Designing an antibody against PhnG

A methionine on one of the target's helices sits in the middle of this binding site, among hydrophobic neighbours and a rim of polar and charged side chains. The target is PhnG, a subunit of alpha-D-ribose 1-methylphosphonate 5-triphosphate synthase from Hyphomicrobiales, and the binder is an antibody Fv. All structures and outcomes here are computed rather than measured, so real binding may differ.

Target sequence: MENEQAATAERSAWLGVMSRAHKGELEALANGIVSDVKFERLRAPHVGLVMVRGRAGGTGTVFNLGEMTIARASIRLSDGTVGHGYVQGRDKRKAEMVAIVDALLQQPDRREGILSMVIEPLRLKAEMRRLAVRQKAAATKVEFFTVARGEEFA

Starting design: VH: QVQLVQSGAEVKKPGASVKVSCKASGYNFDVSYINWVRQAPRQGLEWMGMILPFVGYTRYAQKFKDRVTMTRDTSTSTVYMELSSLRSEDTAVYYCARNVNSFFGAGFEYWGQGTLVTVSS VL: DIVMTQTPLSLSVTPGQPASISCRSSESLRESNGRYRLYWYLHKPGQPPQLLIYLASNLGSGVPDRFSGSGSGTDFTLKISRVEAEDVGVYYCMQNRRGRPTFGGGTKVEIK

Co-folded model of the target and the binder:
């Protein structure tokens, strides 16, 4: 039971990393392992809409926030392992690549290598992009405040 | 055409540091791992570590992890290997080498020309 | 780390004769897809190493077909069907099963 819950949480984490990764980056890092994989499609890659719902202030009142386009794919490896890919937008090929890598990550003899050499770099890049956005916002706020107080630019 | 061009030979005293460069061209620099491999006189090949320029992600061989630092400059497509606290047994030819596909793929198909580092009193 | 043991340490071969080099790993290199992360390199003095064989049995780009690789599990072999003068150098096996490559000790091939 605890191993199943930990494996589910870890799987959710790597799916999130790949979903947020830029397609070209994911392809470049994973190409050597994805290109030699035999698999069958359980679900043809497709694009659908999902309803995004919100909950006002914890009151329990649910409302429709809008619709989001997602691409989905499901595959099975020759050993029976099933992988799923879900990506925001319409990129079916990225969804399928995520599904293949997800399946490979569930194979114990491949997991550590893929986590360390594909997933972790993608996670770090996403973190660096997020921190860069925060630093620009903070620097802009600080610089603007400093200029406004300086009186020199007047 | 893929090329890896390394910096020139260096002579160092024990206790110093050396920084060897490897300038890459002909491929997508950011998303390919660059490995460092050395060979001391009358010794075999020895993997030192690797860097992914994309985020500066590194992995070092256990033997070197306390003395090696690998960095990159994406604006010049160059990676660096710095080895500190040099000893006479660090005298070697140092190579950079690129994986062709992913690190699971075709091994090290492209190599720099090598950089001789001599450590002597 | 996975230890790679090569035998023999050196070979002296009459030109045109076959040569065989063995490499043994301290643990299985087999992946779930049946492939082996095992590589062979030739290192000639004054040159960078040259990739000969990748994934145990595949020829590298531009490598003559007199070279072949085989093996499974922990035991791997590089064969040269007919040794030529340009084949002189030190041959290394390398594993990269978990993204931490290790090399064998090398096998020196010389011409008699």
């Amino acid at each position: 039971m605890e191993n199943e819950q930990a494996a589910t949480a870890e799987r959710s984490a790597w799916l999130g990393v790949m979903s947020r990764a830029h397609k070209g980056e994911l392809e470049a890092l994973a190409n050597g392992i994805v290109s030699d994989v035999k698999f069958e499609r359980l679900r043809a890659p497709h694009v659908g809409l999902v309803m995004v719902r919100g909950r006002a202030g914890g009151t329990g009142t649910v409302f429709n926030l809008g619709e989001m386009t997602i691409a989905r794919a499901s595959i099975r490896l020759s050993d029976g392992t099933v992988g799923h890919g879900y990506v925001q937008g319409r990129d079916k090929r990225k969804a399928e690549m995520v599904a293949i890598v997800d399946a490979l990550l569930q194979q114990p003899d491949r997991r550590e290598g893929i986590l360390s050499m594909v997933i972790e770099p993608l996670r770090l890049k996403a973190e660096m992009r997020r921190l860069a956005v925060r630093q620009k916002a903070a620097a802009t706020k600080v610089e603007f405040f400093t200029v406004a107080r300086g009186e020199e630019f007047a | 055409q893929v090329q890896l061009v390394q910096s020139g030979a260096e002579v160092k005293k024990p206790g110093a540091s050396v920084k060897v460069s490897c300038k890459a061209s002909g491929y997508n620099f950011d998303v390919s791992y660059i490995n460092w491999v050395r060979q001391a006189p009358r010794q075999g090949l020895e993997w030192m570590g690797m860097i992914l320029p994309f985020v500066g992600y590194t992995r070092y061989a256990q033997k070197f992890k306390d003395r090696v630092t690998m960095t990159r400059d994406t604006s010049t497509s160059t990676v660096y290997m710095e080895l500190s606290s040099l000893r006479s047994e660090d005298t070697a030819v140092y190579y950079c080498a690129r994986n062709v596909n992913s690190f699971f793929g075709a091994g090290f198909e492209y190599w720099g020309q090598g950089t001789l580092v001599t450590v002597s009193s | 780390d996975i230890v790679m043991t090569q035998t023999p340490l050196s070979l002296s071969v009459t030109p045109g004769q076959p040569a065989s080099i063995s490499c043994r790993s301290s643990e299985s290199l087999r992946e779930s897809n049946g492939r082996y992360r095992l590589y062979w390199y030739l290192h000639k003095p004054g040159q960078p190493p040259q990739l000969l064989i990748y994934l145990a049995s595949n020829l590298g780009s531009g490598v003559p077909d007199r070279f072949s690789g085989s093996g499974s599990g922990t035991d791997f072999t590089l064969k040269i069907s007919r040794v030529e003068a340009e084949d002189v150098g030190v041959y290394y096996c390398m594993q990269n099963r978990r993204g931490r490559p290790t090399f064998g000790g090398g096998t020196k091939v010389e011409i008699k």

Numbering runs sequentially along each chain, without an antibody scheme. Binder residues are marked heavy or light, and all others belong to the target. At the start, heavy Y33, M50 and F103 gather around target M117, heavy CDR2 lies along the helix bearing P121, and light CDR1 meets Q107, D109 and R110. Each step alters the parent, the best design so far, and is compared with it.

Q: Step 1 makes the substitution light N33R. True or false: this variant and the parent are predicted to bind about equally?

A: False; it is predicted to bind far worse. Light N33, in CDR1, only grazes target D36 and R110, yet with arginine the complex cannot be placed reliably. The asparagine may help shape its loop, though its contacts do not explain so large a loss. The parent stays.

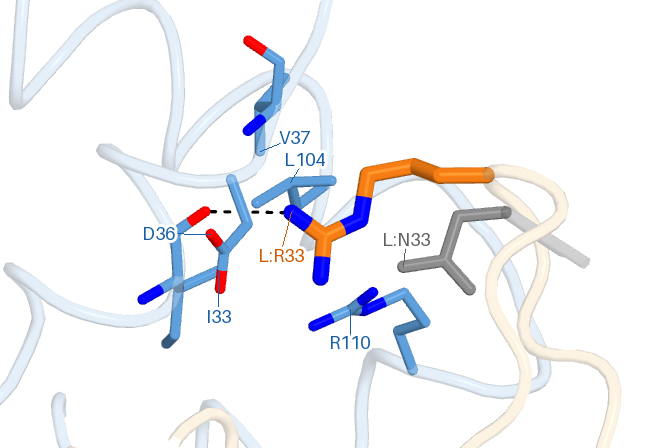
Light N33R near target D36 and R110, with the old side chain gray, the new one orange and target residues blue. Here and below, any dashes link polar atoms that lie close in one sampled model; some don't hold up in repeat predictions, and the text doesn't count them.

Q: Step 2 is heavy R59Y. How is this variant expected to bind compared with the parent?

A: Its expected binding is about the same, and the parent is kept. This CDR2 position trades a hydrogen bond to target S116 for packing against M117, while heavy V55 loses touch with P121. The gain and losses may roughly cancel.

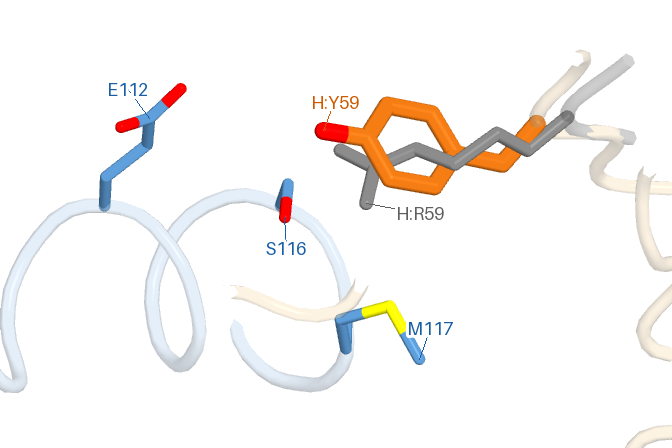
Heavy R59Y beside target E112, S116 and M117.

Q: Which direction does predicted affinity move in step 3, with heavy V31K and heavy S102L?

A: Sharply downward, so neither is kept. Heavy V31 in CDR1 rests on target A28, and heavy S102 in CDR3 skims L29, G32 and I33. The variant has no dependable binding arrangement. Longer side chains may crowd this stretch of the target, but either substitution could be responsible.

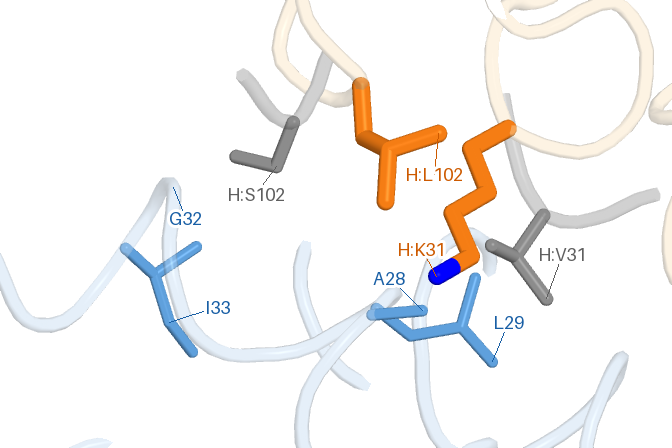
Heavy V31K and S102L with target A28, L29, G32 and I33.

Q: Step 4 combines heavy V55A and light E31L. True or false: predicted binding is about equal to the parent's?

A: False; the variant is predicted to bind better and becomes the parent. Heavy V55 in CDR2 touches target P121, L124, K125 and M128, whereas alanine reaches only K125. In light CDR1, leucine lies against target R110 as the glutamate does. Elsewhere, light R97 gains a hydrogen bond to the D109 backbone, light R98 gains packing and a salt bridge with E112, and heavy F103 leaves G113. The benefit may come from light CDR3 settling against this acidic patch, though neither substitution can be credited alone.

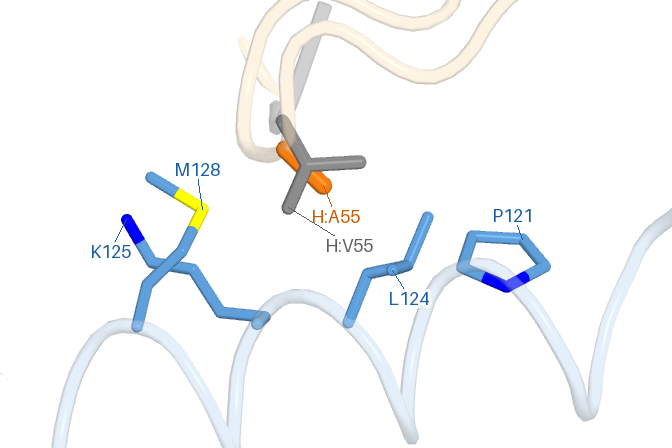
Heavy V55A with target P121, L124, K125 and M128.

Q: Step 5 is heavy N99G. How does its modelled binding compare with the parent's?

A: It is modelled to bind much as the parent does, and is not carried forward. Neither asparagine nor glycine at this CDR3 position keeps a lasting contact with the target, which fits the neutral result.

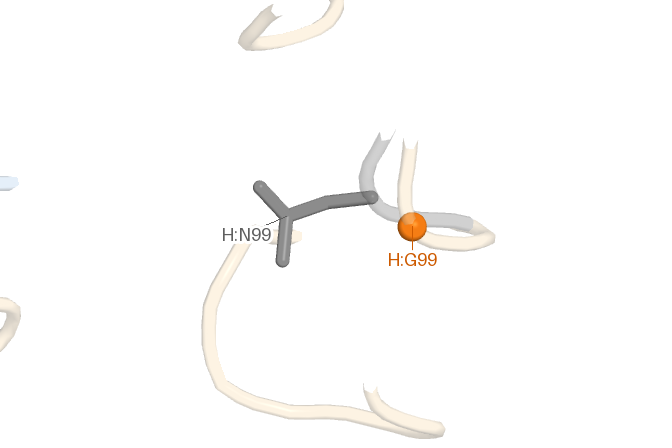
Heavy N99G, with no target residue close enough to draw.

Q: Where does predicted affinity go in step 6, with heavy Y33W and heavy F54E?

A: Far downward, and the parent stands. Heavy Y33 in CDR1 presses on target M117 and hydrogen bonds to its backbone. Heavy F54 in CDR2 nestles among E25, L29, P121 and K125, bonding to K125 through its own backbone. No convincing complex emerges for the variant. Tryptophan lacks the tyrosine hydroxyl, and glutamate brings charge into a partly hydrophobic patch beside E25, so either could do the damage.

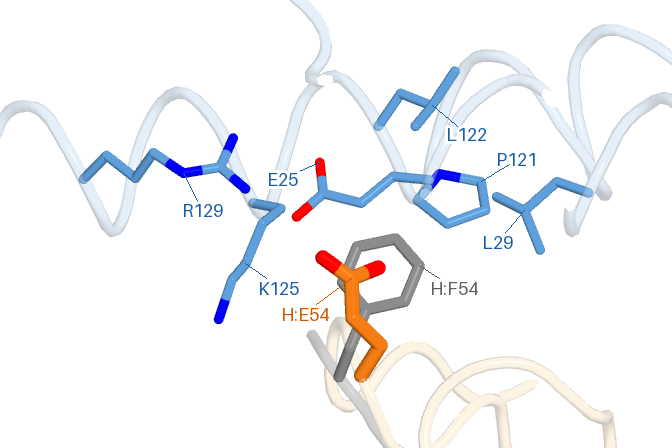
Heavy F54E laid onto the parent's pose, among target E25, L29, P121, L122 and K125.

Q: Step 7 pairs heavy Y57F with heavy F103Y. True or false: variant and parent are expected to bind about equally?

A: False; the variant is expected to bind worse and is dropped. Heavy Y57 in CDR2 hydrogen bonds to the target S116 backbone and covers S116, E120, P121 and L124. Phenylalanine, lacking the hydroxyl, retains only E120 and P121. In CDR3, heavy residue 103 moves from M117 to G32, and light R97 loses its bond to D109. The missing hydrogen bonds are a plausible cause, but the two substitutions cannot be separated.

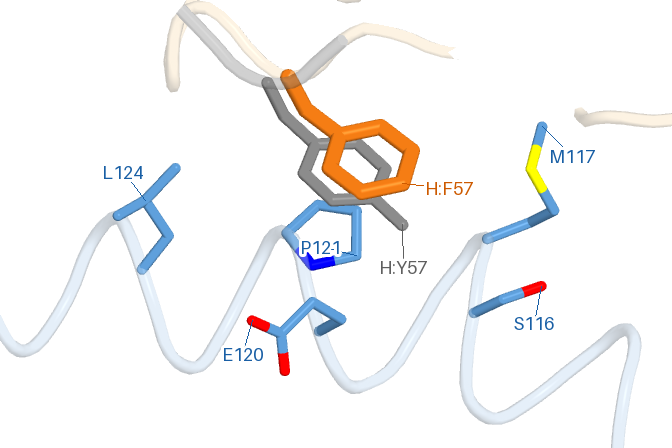
Heavy Y57F against target S116, E120, P121 and L124.

Q: Step 8 is light G99P. How is this variant predicted to bind relative to the parent?

A: It is predicted to bind more tightly, and becomes the parent. The CDR3 glycine scarcely reaches target M117, while proline fits against E112, S116 and M117. Heavy F104 also gains I114 and V118, although heavy R59 loses its bond to S116 and light R98 its packing on E112. Proline probably fills space beside the methionine and may stiffen the loop.

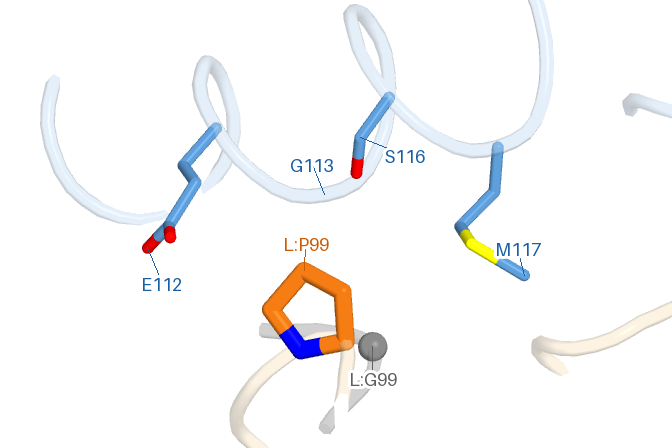
Light G99P beside target E112, G113, S116 and M117.

Q: Which way does computed affinity move in step 9, with heavy G105Y?

A: Downward, so glycine stays. Heavy G105 in CDR3 has no persistent target contact, and tyrosine reaches G113. Heavy R59 picks up S116, but heavy F103 leaves M117 for G32 and I33, heavy F104 loses I114, and light P99 loses M117. The added ring seems to buy its contact by disturbing more useful hydrophobic packing.

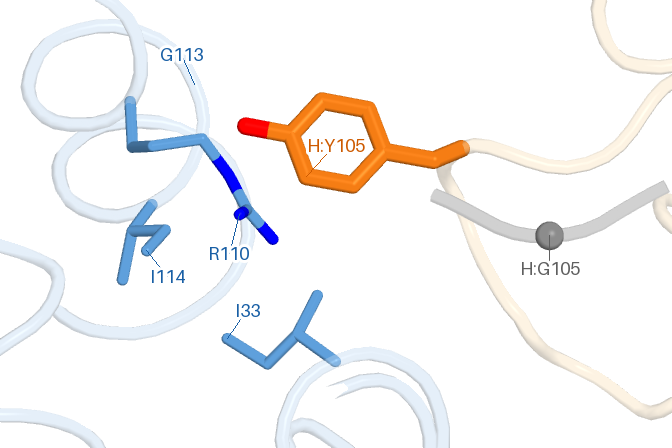
Heavy G105Y near target I33, R110, G113 and I114, with the parent laid onto the new pose.

Q: Step 10 makes heavy L52F and heavy F54A. True or false: predicted binding stays about the same?

A: False; predicted binding is far worse, and both are discarded. These CDR2 residues share target L29 and P121, and heavy F54 also reaches E25, L122 and K125. The variant cannot be positioned with confidence. A ring at heavy 52 may be too bulky, or may fail to replace the one removed from heavy 54.

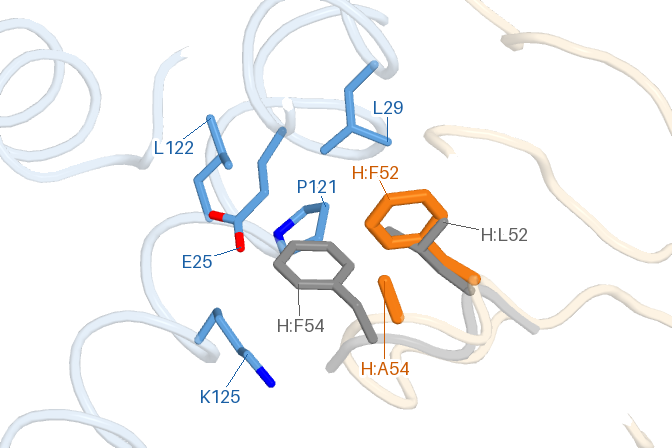
Heavy L52F and F54A laid onto the parent's pose, with target E25, L29, P121, L122 and K125.

Q: Step 11 is heavy Y57S. How does its expected binding compare with the parent's?

A: It is expected to bind far more weakly, so tyrosine remains. Serine loses the bond to the target S116 backbone and the packing along that helix, merely brushing P121 and L124. Heavy A55 gains P121, but light P99 loses M117. A hydroxyl alone appears insufficient: the ring probably supplies both a broad surface and the reach to the backbone.

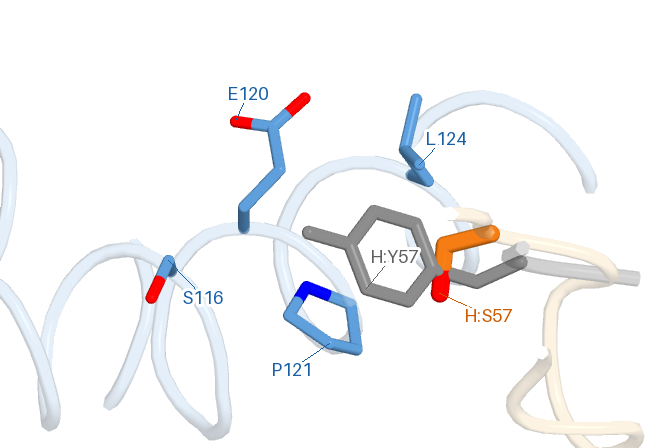
Heavy Y57S with target S116, E120, P121 and L124.

Q: Which direction does predicted affinity take in step 12, with light N33L?

A: Steeply downward, leaving the parent in place. Leucine loses the asparagine's faint contacts with target D36 and R110, and the binder shifts. Light S32 loses its hydrogen bonds to Q107 and D109, and light R35 its salt bridge to D36. Together with step 1, this suggests that the asparagine holds light CDR1 in a shape its neighbours need.

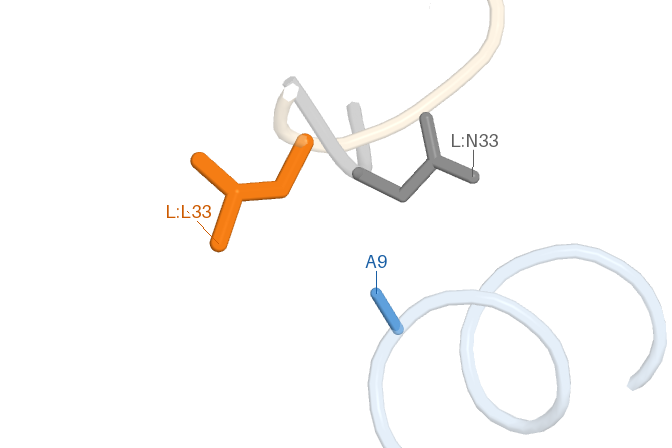
Light N33L near target A9, with the parent laid onto the new pose.

Q: Step 13 joins heavy N101R and light N33P. True or false: this variant is modelled to bind about as well as the parent?

A: False; it is modelled to bind far worse and is set aside. Heavy N101 in CDR3 lightly meets target A28 and N31. Arginine instead packs and forms a salt bridge with E112, but in a different binding orientation. Proline at light 33 gives up the slight contacts with D36 and R110. Losing that asparagine may be enough to explain the result, although the arginine could contribute.

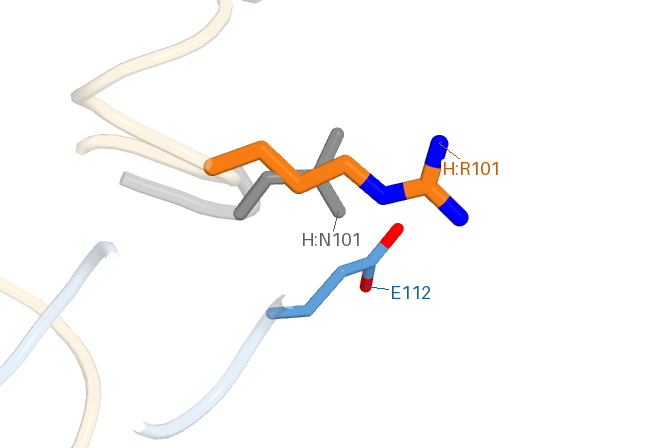
Heavy N101R with target E112, the parent laid onto the new pose.

Q: Step 14 is light L31G. How is this variant predicted to bind compared with the parent?

A: It is predicted to bind much more weakly, and leucine is retained. Light L31 leans on target R110, which glycine cannot reach. The binder shifts and light S32 loses its bonds to Q107 and D109. Light R37 moves away from the like charge of R110, without rescuing the design. Since glutamate and leucine both pack here, a side chain against R110 probably helps seat the loop.

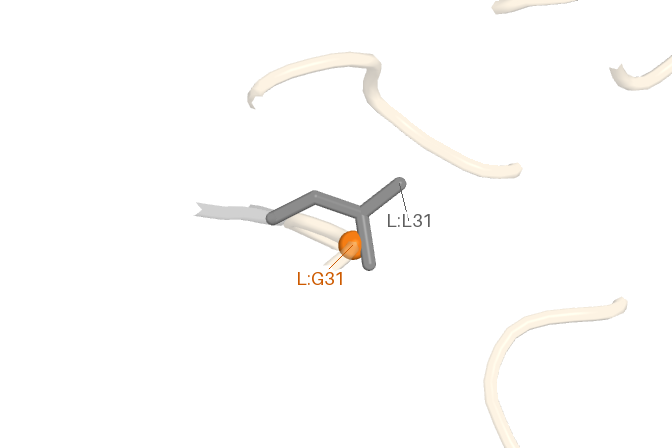
Light L31G with the parent laid onto the new pose and no target residue near enough to draw.

Q: Where does expected affinity move in step 15, with heavy F104I?

A: A long way downward, so the parent holds. From CDR3, heavy F104 spans target G32 and I33 on one side and G113, I114, M117 and V118 on the other. Isoleucine yields no trustworthy complex. Hydrophobicity alone seems inadequate: a flat ring can lie close over glycines in a way that a shorter, branched side chain may not.

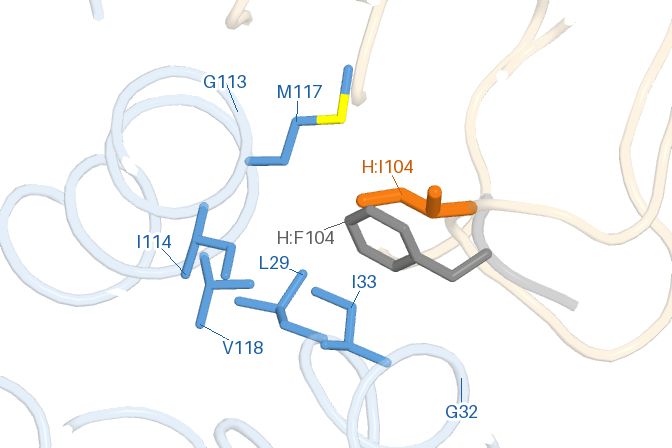
Heavy F104I among target G32, I33, G113, I114, M117 and V118.

Q: Step 16 makes heavy L52T and heavy S102K. True or false: predicted binding roughly matches the parent's?

A: False; predicted binding is far worse, and neither is adopted. Heavy L52 sits against target L29 and P121, while heavy S102 just reaches A28, L29, N31 and G32. The variant's placement is too uncertain to read contacts from. Threonine may weaken the hydrophobic packing, lysine may not fit, or both.

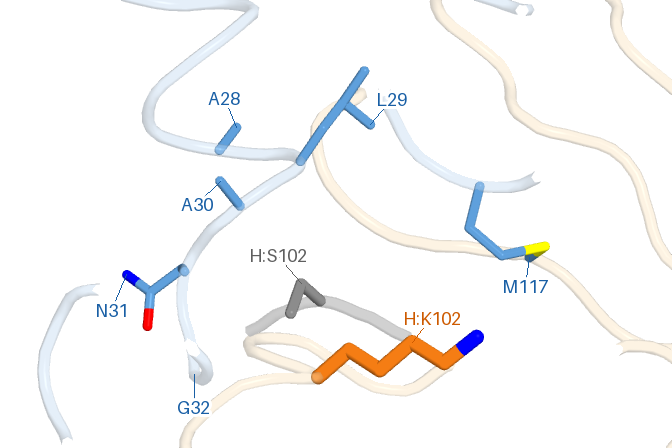
Heavy S102K laid onto the parent's pose, near target A28, L29, N31, G32 and M117.

Q: Step 17 combines heavy Y57A and heavy S102M. How does modelled binding compare with the parent's?

A: The variant is modelled to bind far more weakly, and the parent stays. Alanine keeps only target P121, losing E120, L124 and S116 along with the hydrogen bond. Methionine at heavy 102 reaches M117, which the serine does not. Heavy F104 loses G113, I114 and M117 and meets D36, while heavy F103 gains I33. The methionine may displace heavy F104, though step 11 suggests that losing the tyrosine could suffice.

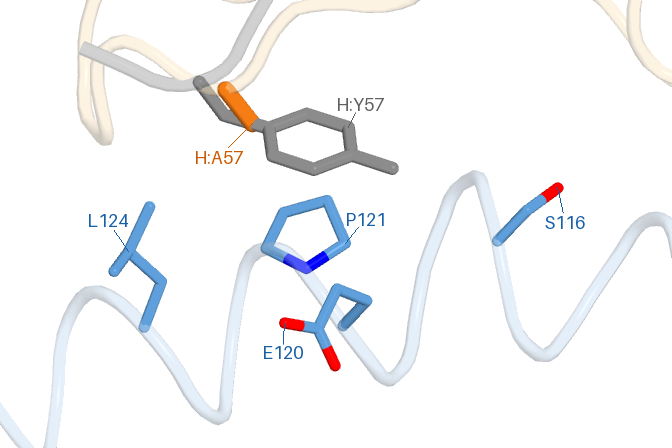
Heavy Y57A with target S116, E120, P121 and L124.

The best design is the one from step 8, carrying heavy V55A, light E31L and light G99P. It is predicted to bind far better than the start, with a confidently modelled interface.

Final design: VH: QVQLVQSGAEVKKPGASVKVSCKASGYNFDVSYINWVRQAPRQGLEWMGMILPFAGYTRYAQKFKDRVTMTRDTSTSTVYMELSSLRSEDTAVYYCARNVNSFFGAGFEYWGQGTLVTVSS VL: DIVMTQTPLSLSVTPGQPASISCRSSESLRLSNGRYRLYWYLHKPGQPPQLLIYLASNLGSGVPDRFSGSGSGTDFTLKISRVEAEDVGVYYCMQNRRPRPTFGGGTKVEIK

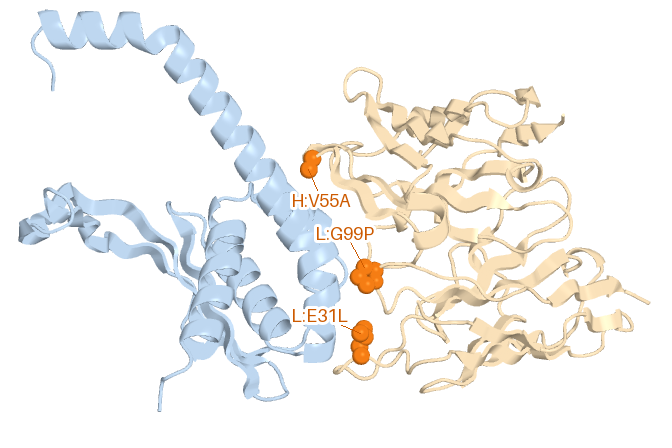
The final complex, with the target pale blue, the binder pale orange and side chains that differ from the start as orange spheres.

The predictions favor close hydrophobic packing around target M117, with phenylalanine at heavy 104 and proline at light 99 alongside heavy Y33, M50 and F103. Toward target P121, they favor tyrosine at heavy 57, offering both a ring and a hydrogen bond. Heavy L52 and F54 cover L29 and P121 and seem worth keeping, although they, like heavy Y33 and F103, change only in paired substitutions. Heavy 55 can be small, heavy 59 accepts tyrosine and heavy 99 accepts glycine.

At the polar rim, the predictions favor a packing side chain such as leucine at light 31 and asparagine at light 33. Light S32 and R97 supply hydrogen bonds around target D109, while light R35 and R98 pair with D36 and E112. The predictions disfavor removing the aromatic rings, replacing light N33, and adding bulk at heavy 105 or, less certainly, heavy 102, where a new contact can come at the cost of existing packing on target M117.